The binder covered a surface of the bacterial protein XisI formed by loops and the adjoining strands and helices, with aromatic and aliphatic side chains lying beside charged ones. All complex structures were computed, and every effect on binding was inferred from scoring their interfaces, not measured.

Target sequence: MDKLLKYKTLVKEVLASYARQGAVEPDSKEHLETQLLFDDTNLHYQVLRIGWQGIQNTFSVIFHIDIKDGKIWVQRNISDYDIIGDLEAKGIPKEDIVLAFYSPKMRPYTGYAEA

Starting sequence of the 72-residue minibinder: MSRRERRRRAFRRLLRKLAAAMEAGDPAEVSDDGLTEEERRVLRNFPGPYRLDEYLDSPEEAAYYRRVLFDN

Modelled complex:
């Protein structure tokens, strides 16, 4: 399988799996939902939580992942889900994962790709 | 000790290791061999500079690590 096609598939798979776990909750608020925004052209992949919890508006990007230069750039993860661990478990090596939520100065110390 | 408290302790240990490695200029100090499993999980799921106060005991400690690890 082509590396880019493999990485697009795996990224969408882990994000969709996360969204499914949160999408069906019998006691959840009716107007709060999890959305997947997948741009296969520009290689941007997001999971958002959007809606209302009573009178409080929620509009939050839970995950943002880019695929760039043959690598997976994890730009944002504010969940407790170990998405990077799952990507590695699916066979993506650390040298193809950038922890982009760390500054460029800090990335050499993470054990993942700098860029 | 609770799972939440264990994660907070692992988070603080990770921050100290990262700061020490950056000060020494030695990335090897934070390789997988130098981190516990919980520290590796925290490294992969780091809350970022904007949420340090959720994991640290004082505003001063949070400001220190924000400056050392993120503002430079």
């Amino acid at each position: 399988m082509d590396k880019l096609l493999k990485y697009k598939t795996l990224v969408k798979e882990v994000l969709a799996s996360y969204a499914r776990q949160g999408a069906v909750e019998p006691d959840s608020k009716e107007h709060l939902e999890t959305q997947l925004l997948f741009d296969d052209t520009n290689l941007h992949y997001q999971v958002l939580r959007i809606g209302w919890q009573g009178i409080q508006n929620t509009f939050s990007v839970i995950f943002h992942i880019d695929i760039k230069d043959g690598k997976i750039w994890v730009q944002r993860n504010i969940s407790d889900y170990d998405i990077i661990g799952d990507l590695e478990a699916k066979g993506i090596p650390k040298e193809d994962i950038v922890l982009a939520f760390y500054s460029p100065k800090m990335r050499p110390y993470t054990g993942y790709a700098e860029a | 000790m609770s799972r939440r408290e264990r994660r907070r302790r692992a988070f603080r240990r990770l921050l100290r290791k990262l700061a020490a490695a950056m000060e020494a200029g030695d990335p090897a100090e934070v390789s997988d061999d130098g981190l516990t499993e919980e520290e590796r999980r925290v490294l992969r799921n780091f809350p970022g500079p904007y949420r340090l106060d959720e994991y640290l005991d004082s505003p001063e400690e949070a400001a220190y690590y924000r400056r050392v690890l993120f503002d430079n």

Every substitution was in the binder, and each variant was built on and compared with the baseline, the best design up to that point.

The first variant changed leucine 43 to proline in helix 2, where the leucine had packed against the target's Tyr102 and Thr110 and formed a backbone hydrogen bond to Tyr102. This was predicted to destabilize the complex greatly, and no reliable binding arrangement emerged. Proline lacks an amide hydrogen and may have distorted the helix.

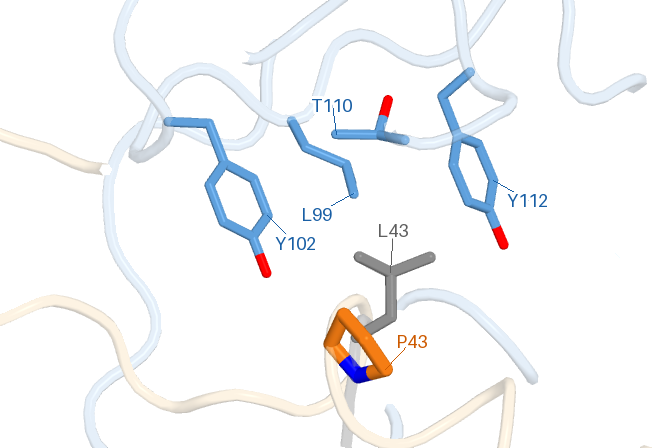
Leucine 43 to proline near Tyr102 and Thr110, with the old side chain gray, the new one orange and target residues blue. In every panel, a dashed line is a polar contact in that particular model; the text goes by what most predictions agree on, which may be fewer bonds.

Phenylalanine 11 to valine in helix 1 was paired with proline 47 to asparagine in a loop; neither original residue had a persistent target contact. The predicted effect was positive, and the variant became the baseline. Asn47 now lay against the target's Ile78, a possible source of the gain, although Val11 may have contributed indirectly.

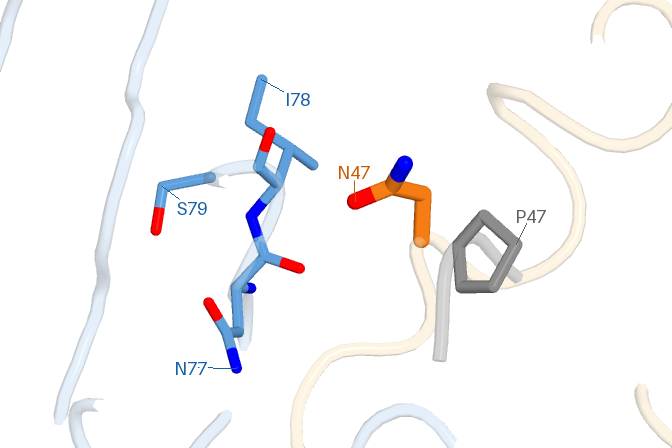
Proline 47 to asparagine beside the target's Asn77, Ile78 and Ser79.

Arginine 44 to lysine, phenylalanine 46 to arginine and asparagine 72 to leucine followed. Arg44, in helix 2, had engaged the target's Asn77, Asp82, Ile84 and Tyr112, while the loop residues Phe46 and Asn72 had respectively packed on Tyr102 and grazed Lys105. The variant was inferior by the score. Lys44 kept these partners and Leu72 had none. Arg46 gained contacts but approached the target's Arg76, perhaps causing repulsion.

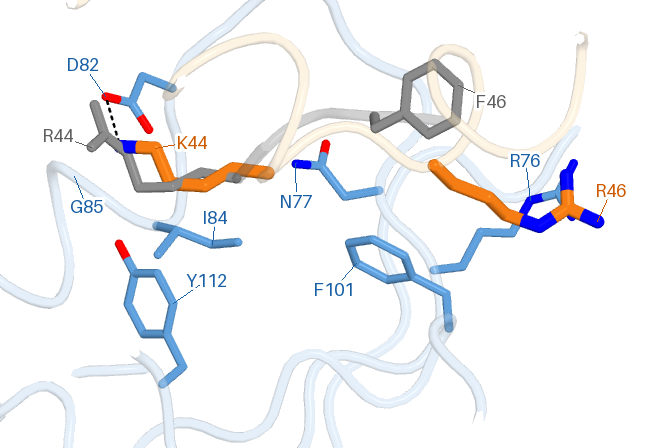
Arginine 44 to lysine and phenylalanine 46 to arginine near the target's Arg76, Asn77 and Asp82.

The next variant combined four loop substitutions: glutamate 29 to glutamine, phenylalanine 46 to leucine, asparagine 47 to aspartate and aspartate 71 to glutamate. Only Phe46 and Asn47 had steadily touched the target, at Tyr102 and Ile78. The set was predicted to stabilize the complex and was retained. Leu46 made only light contact, but Asp47 formed a salt bridge with the target's Arg76 and a hydrogen bond to its Asn77 backbone, suggesting that an acid suited this site.

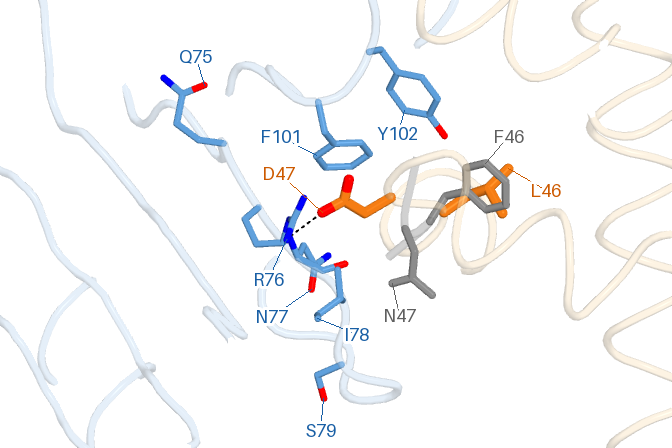
Asparagine 47 to aspartate and phenylalanine 46 to leucine near the target's Arg76, Asn77 and Phe101.

Aspartate 33 to glutamate and tyrosine 50 to glycine, at loop positions without lasting target contacts, accompanied valine 68 to leucine in helix 4, where the valine had brushed the target's Ser103. Superior by the score, this variant became the baseline. Leu68 also grazed the target's Met106, while the binder's Arg7 lost a salt bridge to Asp80. These contacts did not explain the gain.

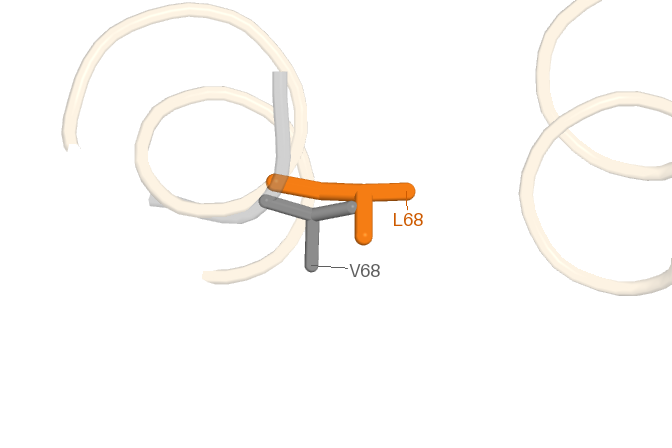
Valine 68 to leucine, with no target residue close enough to be drawn.

Valine 42 to alanine shortened a helix 2 side chain that had scarcely reached the target's Tyr102. The predicted effect was positive, and the alanine was carried forward. It made no steady target contact, so the benefit was presumably indirect, perhaps through alanine's greater helix propensity.

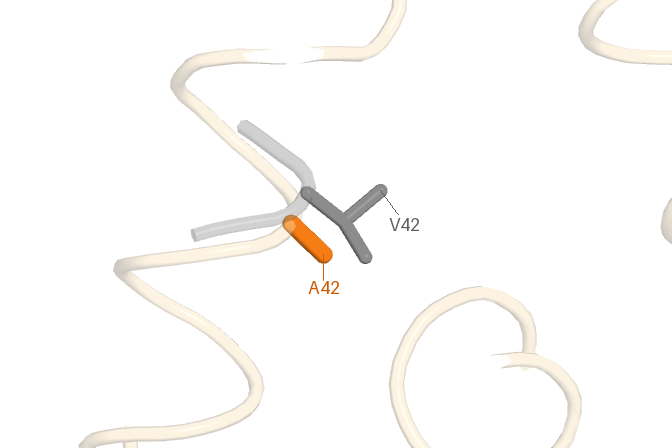
Valine 42 to alanine, with no target residue within drawing distance.

Valine 30 to proline, leucine 43 to methionine, leucine 46 to histidine and leucine 69 to aspartate came together. Val30, in a loop, had rested on the target's Tyr109, and all three leucines had touched Tyr102, with Leu69 in helix 4 also meeting Ser103 and Met106. The variant was far inferior by the score. Met43 reached more residues, and His46 and Asp69 made hydrogen bonds, but Pro30 barely met Tyr109. Weaker packing there, or a charge beside Met106, may have outweighed the additions.

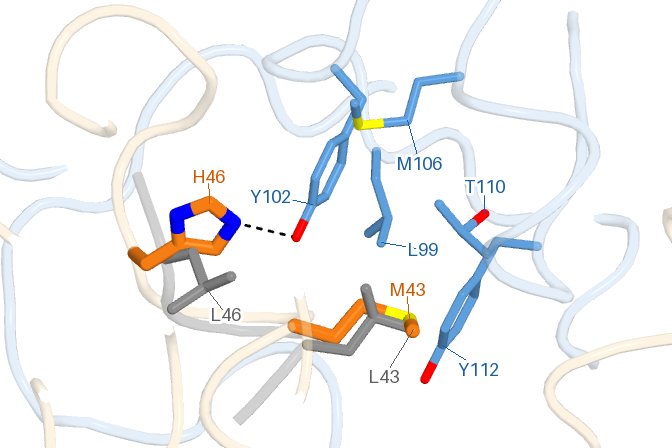
Leucine 43 to methionine and leucine 46 to histidine near the target's Leu99, Tyr102 and Thr110.

Aspartate 32 to glutamate altered a loop residue skimming the target's Lys94, and phenylalanine 70 to threonine removed a helix 4 ring packed against Phe101 and Tyr102. The pair was predicted to destabilize the complex. Glu32 remained peripheral and Thr70 only brushed the target, making lost aromatic packing the likelier cause.

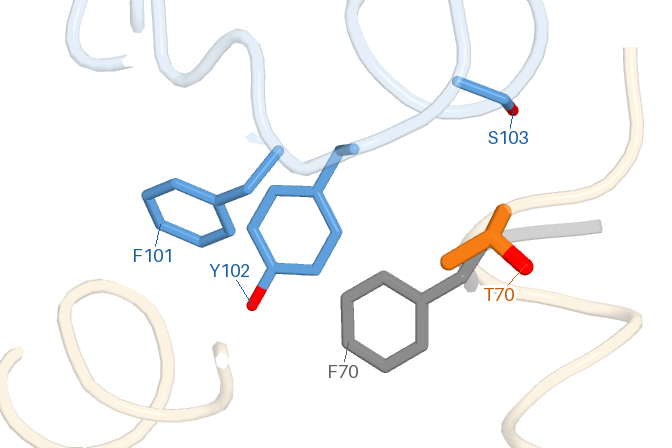
Phenylalanine 70 to threonine beside the target's Phe101, Tyr102 and Ser103.

Leucine 18 to glutamate, arginine 44 to valine and aspartate 47 to serine were then combined. Leu18, in helix 1, had packed on the target's Met106, Arg44 had paired with both Asp82 and Glu88, and Asp47 had contacted Asn77 and Phe101. The predicted effect was strongly negative. Ser47 preserved the hydrogen bond to Asn77, but Val44 lost the salt bridges and Glu18 put a charge against Met106; either could have been costly.

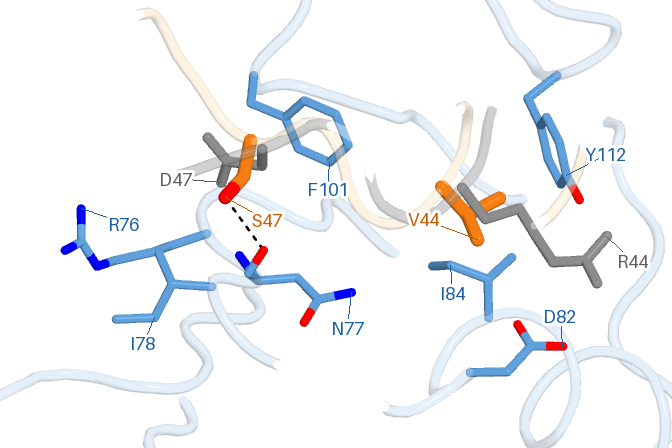
Arginine 44 to valine and aspartate 47 to serine near the target's Asn77, Asp82 and Ile84.

Another variant carried leucine 18 to valine, aspartate 26 to serine, arginine 41 to glutamine and proline 49 to serine. Leu18 had contacted the target's Met106, the two loop residues had been marginal, and Arg41 in helix 2 had bonded to Asp82 and the Asp80 backbone. It proved inferior by the score. Val18 still met Met106, whereas Gln41 lost both bonds, suggesting that this acidic loop favored a positive partner.

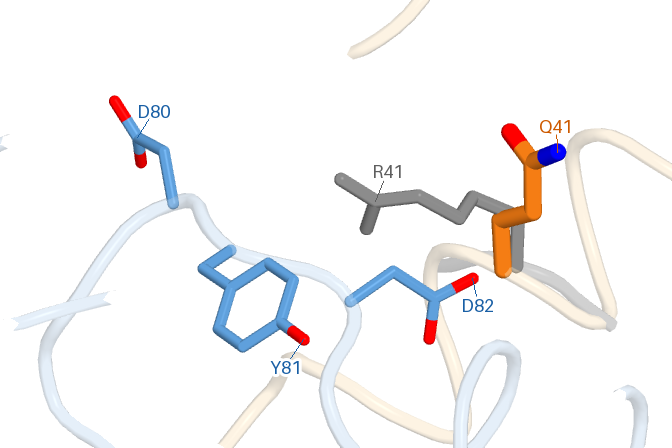
Arginine 41 to glutamine beside the target's Asp80, Tyr81 and Asp82.

Leucine 43 to lysine and arginine 44 to methionine, at the positions facing the target's Tyr102 and its Asp82 and Glu88, were joined by glycine 48 to aspartate, in a loop skirting Ile78. A large destabilization was predicted. Lys43 no longer packed on Tyr102, and Met44 added contact with the target's Leu99 but lacked the salt bridges. Charge and hydrophobicity had plausibly been placed the wrong way round.

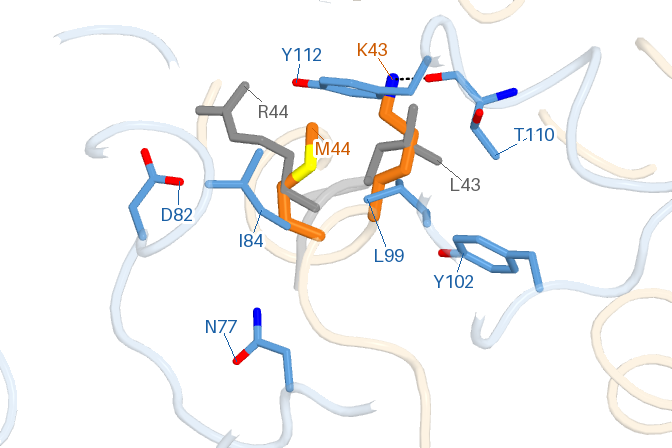
Arginine 44 to methionine and leucine 43 to lysine near the target's Asp82, Leu99 and Tyr102.

Valine 30 to leucine, arginine 41 to alanine, glycine 48 to aspartate and arginine 51 to aspartate were introduced next. Val30 and Gly48 had adjoined the target's Tyr109 and Ile78, Arg41 had paired with Asp82, and Arg51 in helix 3 with Asp80. By the score, the variant was much inferior. Both former arginine positions lost contact, and the added acids may have been repelled by the target's acidic loop.

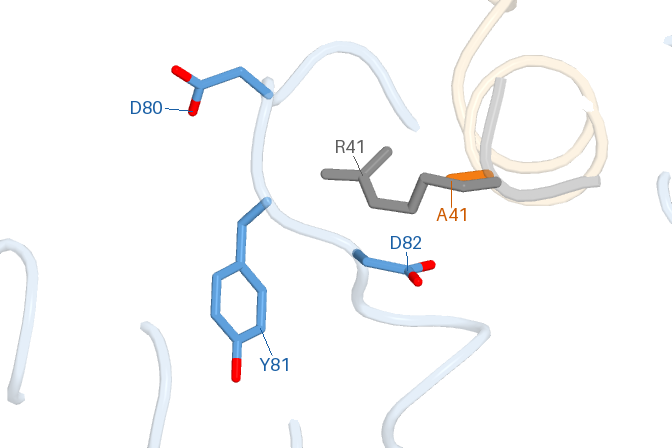
Arginine 41 to alanine beside the target's Asp80, Tyr81 and Asp82.

Arginine 51 to tyrosine, made alone, replaced a residue that had bonded to the target's Asp80 and Ile78 backbone. The predicted effect was negative. Tyr51 kept the hydrogen bond and packed on Ile78, but this apparently did not compensate for losing the salt bridge and the hydrogen bonds of the binder's Asn45.

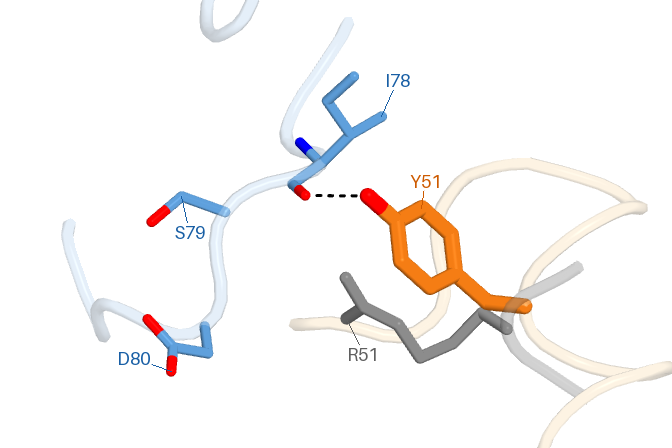
Arginine 51 to tyrosine near the target's Ile78, Ser79 and Asp80.

Leucine 18 to alanine, arginine 44 to tyrosine and aspartate 47 to glutamate altered residues that had contacted the target's Met106, Asp82 and Asn77, respectively. The combination was predicted to destabilize the complex severely. The binder could not be placed with confidence, so the cause remained unresolved.

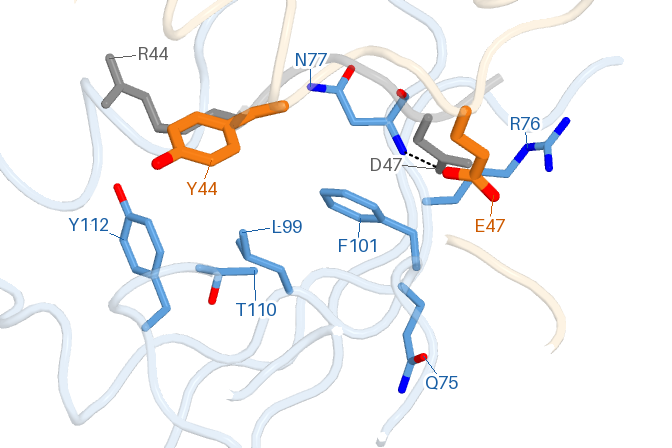
Arginine 44 to tyrosine and aspartate 47 to glutamate near the target's Arg76, Asn77 and Tyr112.

Arginine 44 to lysine was also examined alone, at the position bridging the target's Asp82 and Glu88 and packing on Ile84 and Tyr112. The predicted effect was strongly negative. Lys44 retained these contacts, although the binder's Arg41 lost its salt bridge to Asp82. Charge alone seemed insufficient; arginine's broad, flat guanidinium group may have fitted better.

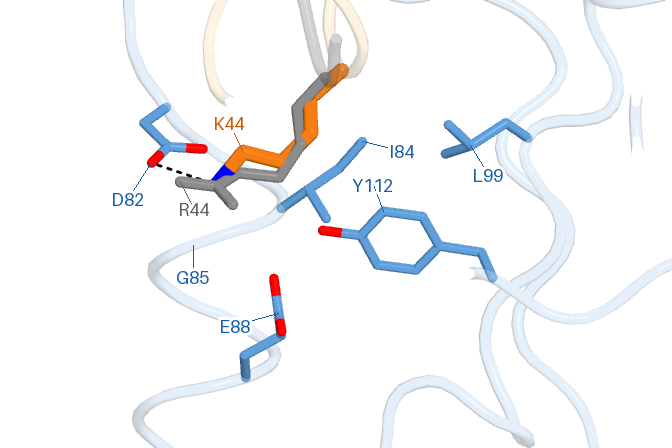
Arginine 44 to lysine among the target's Asp82, Ile84, Glu88 and Tyr112.

Valine 30 to leucine, facing the target's Tyr109, was coupled with phenylalanine 70 to aspartate, facing Phe101 and Tyr102. This variant was far inferior by the score. Leu30 still packed, but Asp70 disengaged and the binder's Leu69 and Asn72 lost their hydrogen bonds to Ser103, suggesting that the ring had anchored the C-terminal end.

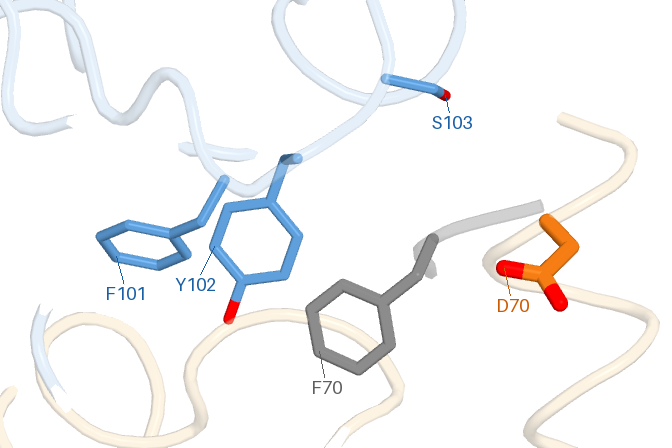
Phenylalanine 70 to aspartate beside the target's Phe101, Tyr102 and Ser103.

The best design was therefore the baseline established by valine 42 to alanine, which also carried Val11, Gln29, Glu33, Leu46, Asp47, Gly50, Leu68 and Glu71. It was far superior to the start by the score, and its interface was predicted with confidence.

Final sequence: MSRRERRRRAVRRLLRKLAAAMEAGDPAQVSDEGLTEEERRALRNLDGPGRLDEYLDSPEEAAYYRRLLFEN

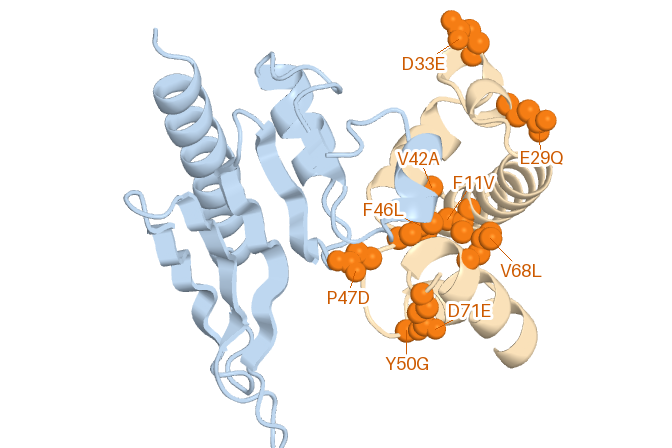
The final complex, with the target pale blue, the binder pale orange and side chains differing from the start as orange spheres.

The predictions favored a binder with distinct charged and hydrophobic regions. Facing the target's Asp80, Asp82 and Glu88, they favored arginines at binder positions 41, 44 and 51, with single substitutions supporting the last two. Asn45 and Asp47 supplied hydrogen bonds to the nearby target backbone. Against the target's Phe101, Tyr102, Met106 and Tyr109, they favored nonpolar side chains, chiefly the binder's Leu18, Val30, Leu43, Leu69 and Phe70, although this evidence came mostly from combined substitutions. Alanine was preferred to valine at position 42. The changes to avoid were proline at 43, charges in the hydrophobic region, loss of the ring at 70 and replacement of the interface arginines, even by lysine at 44.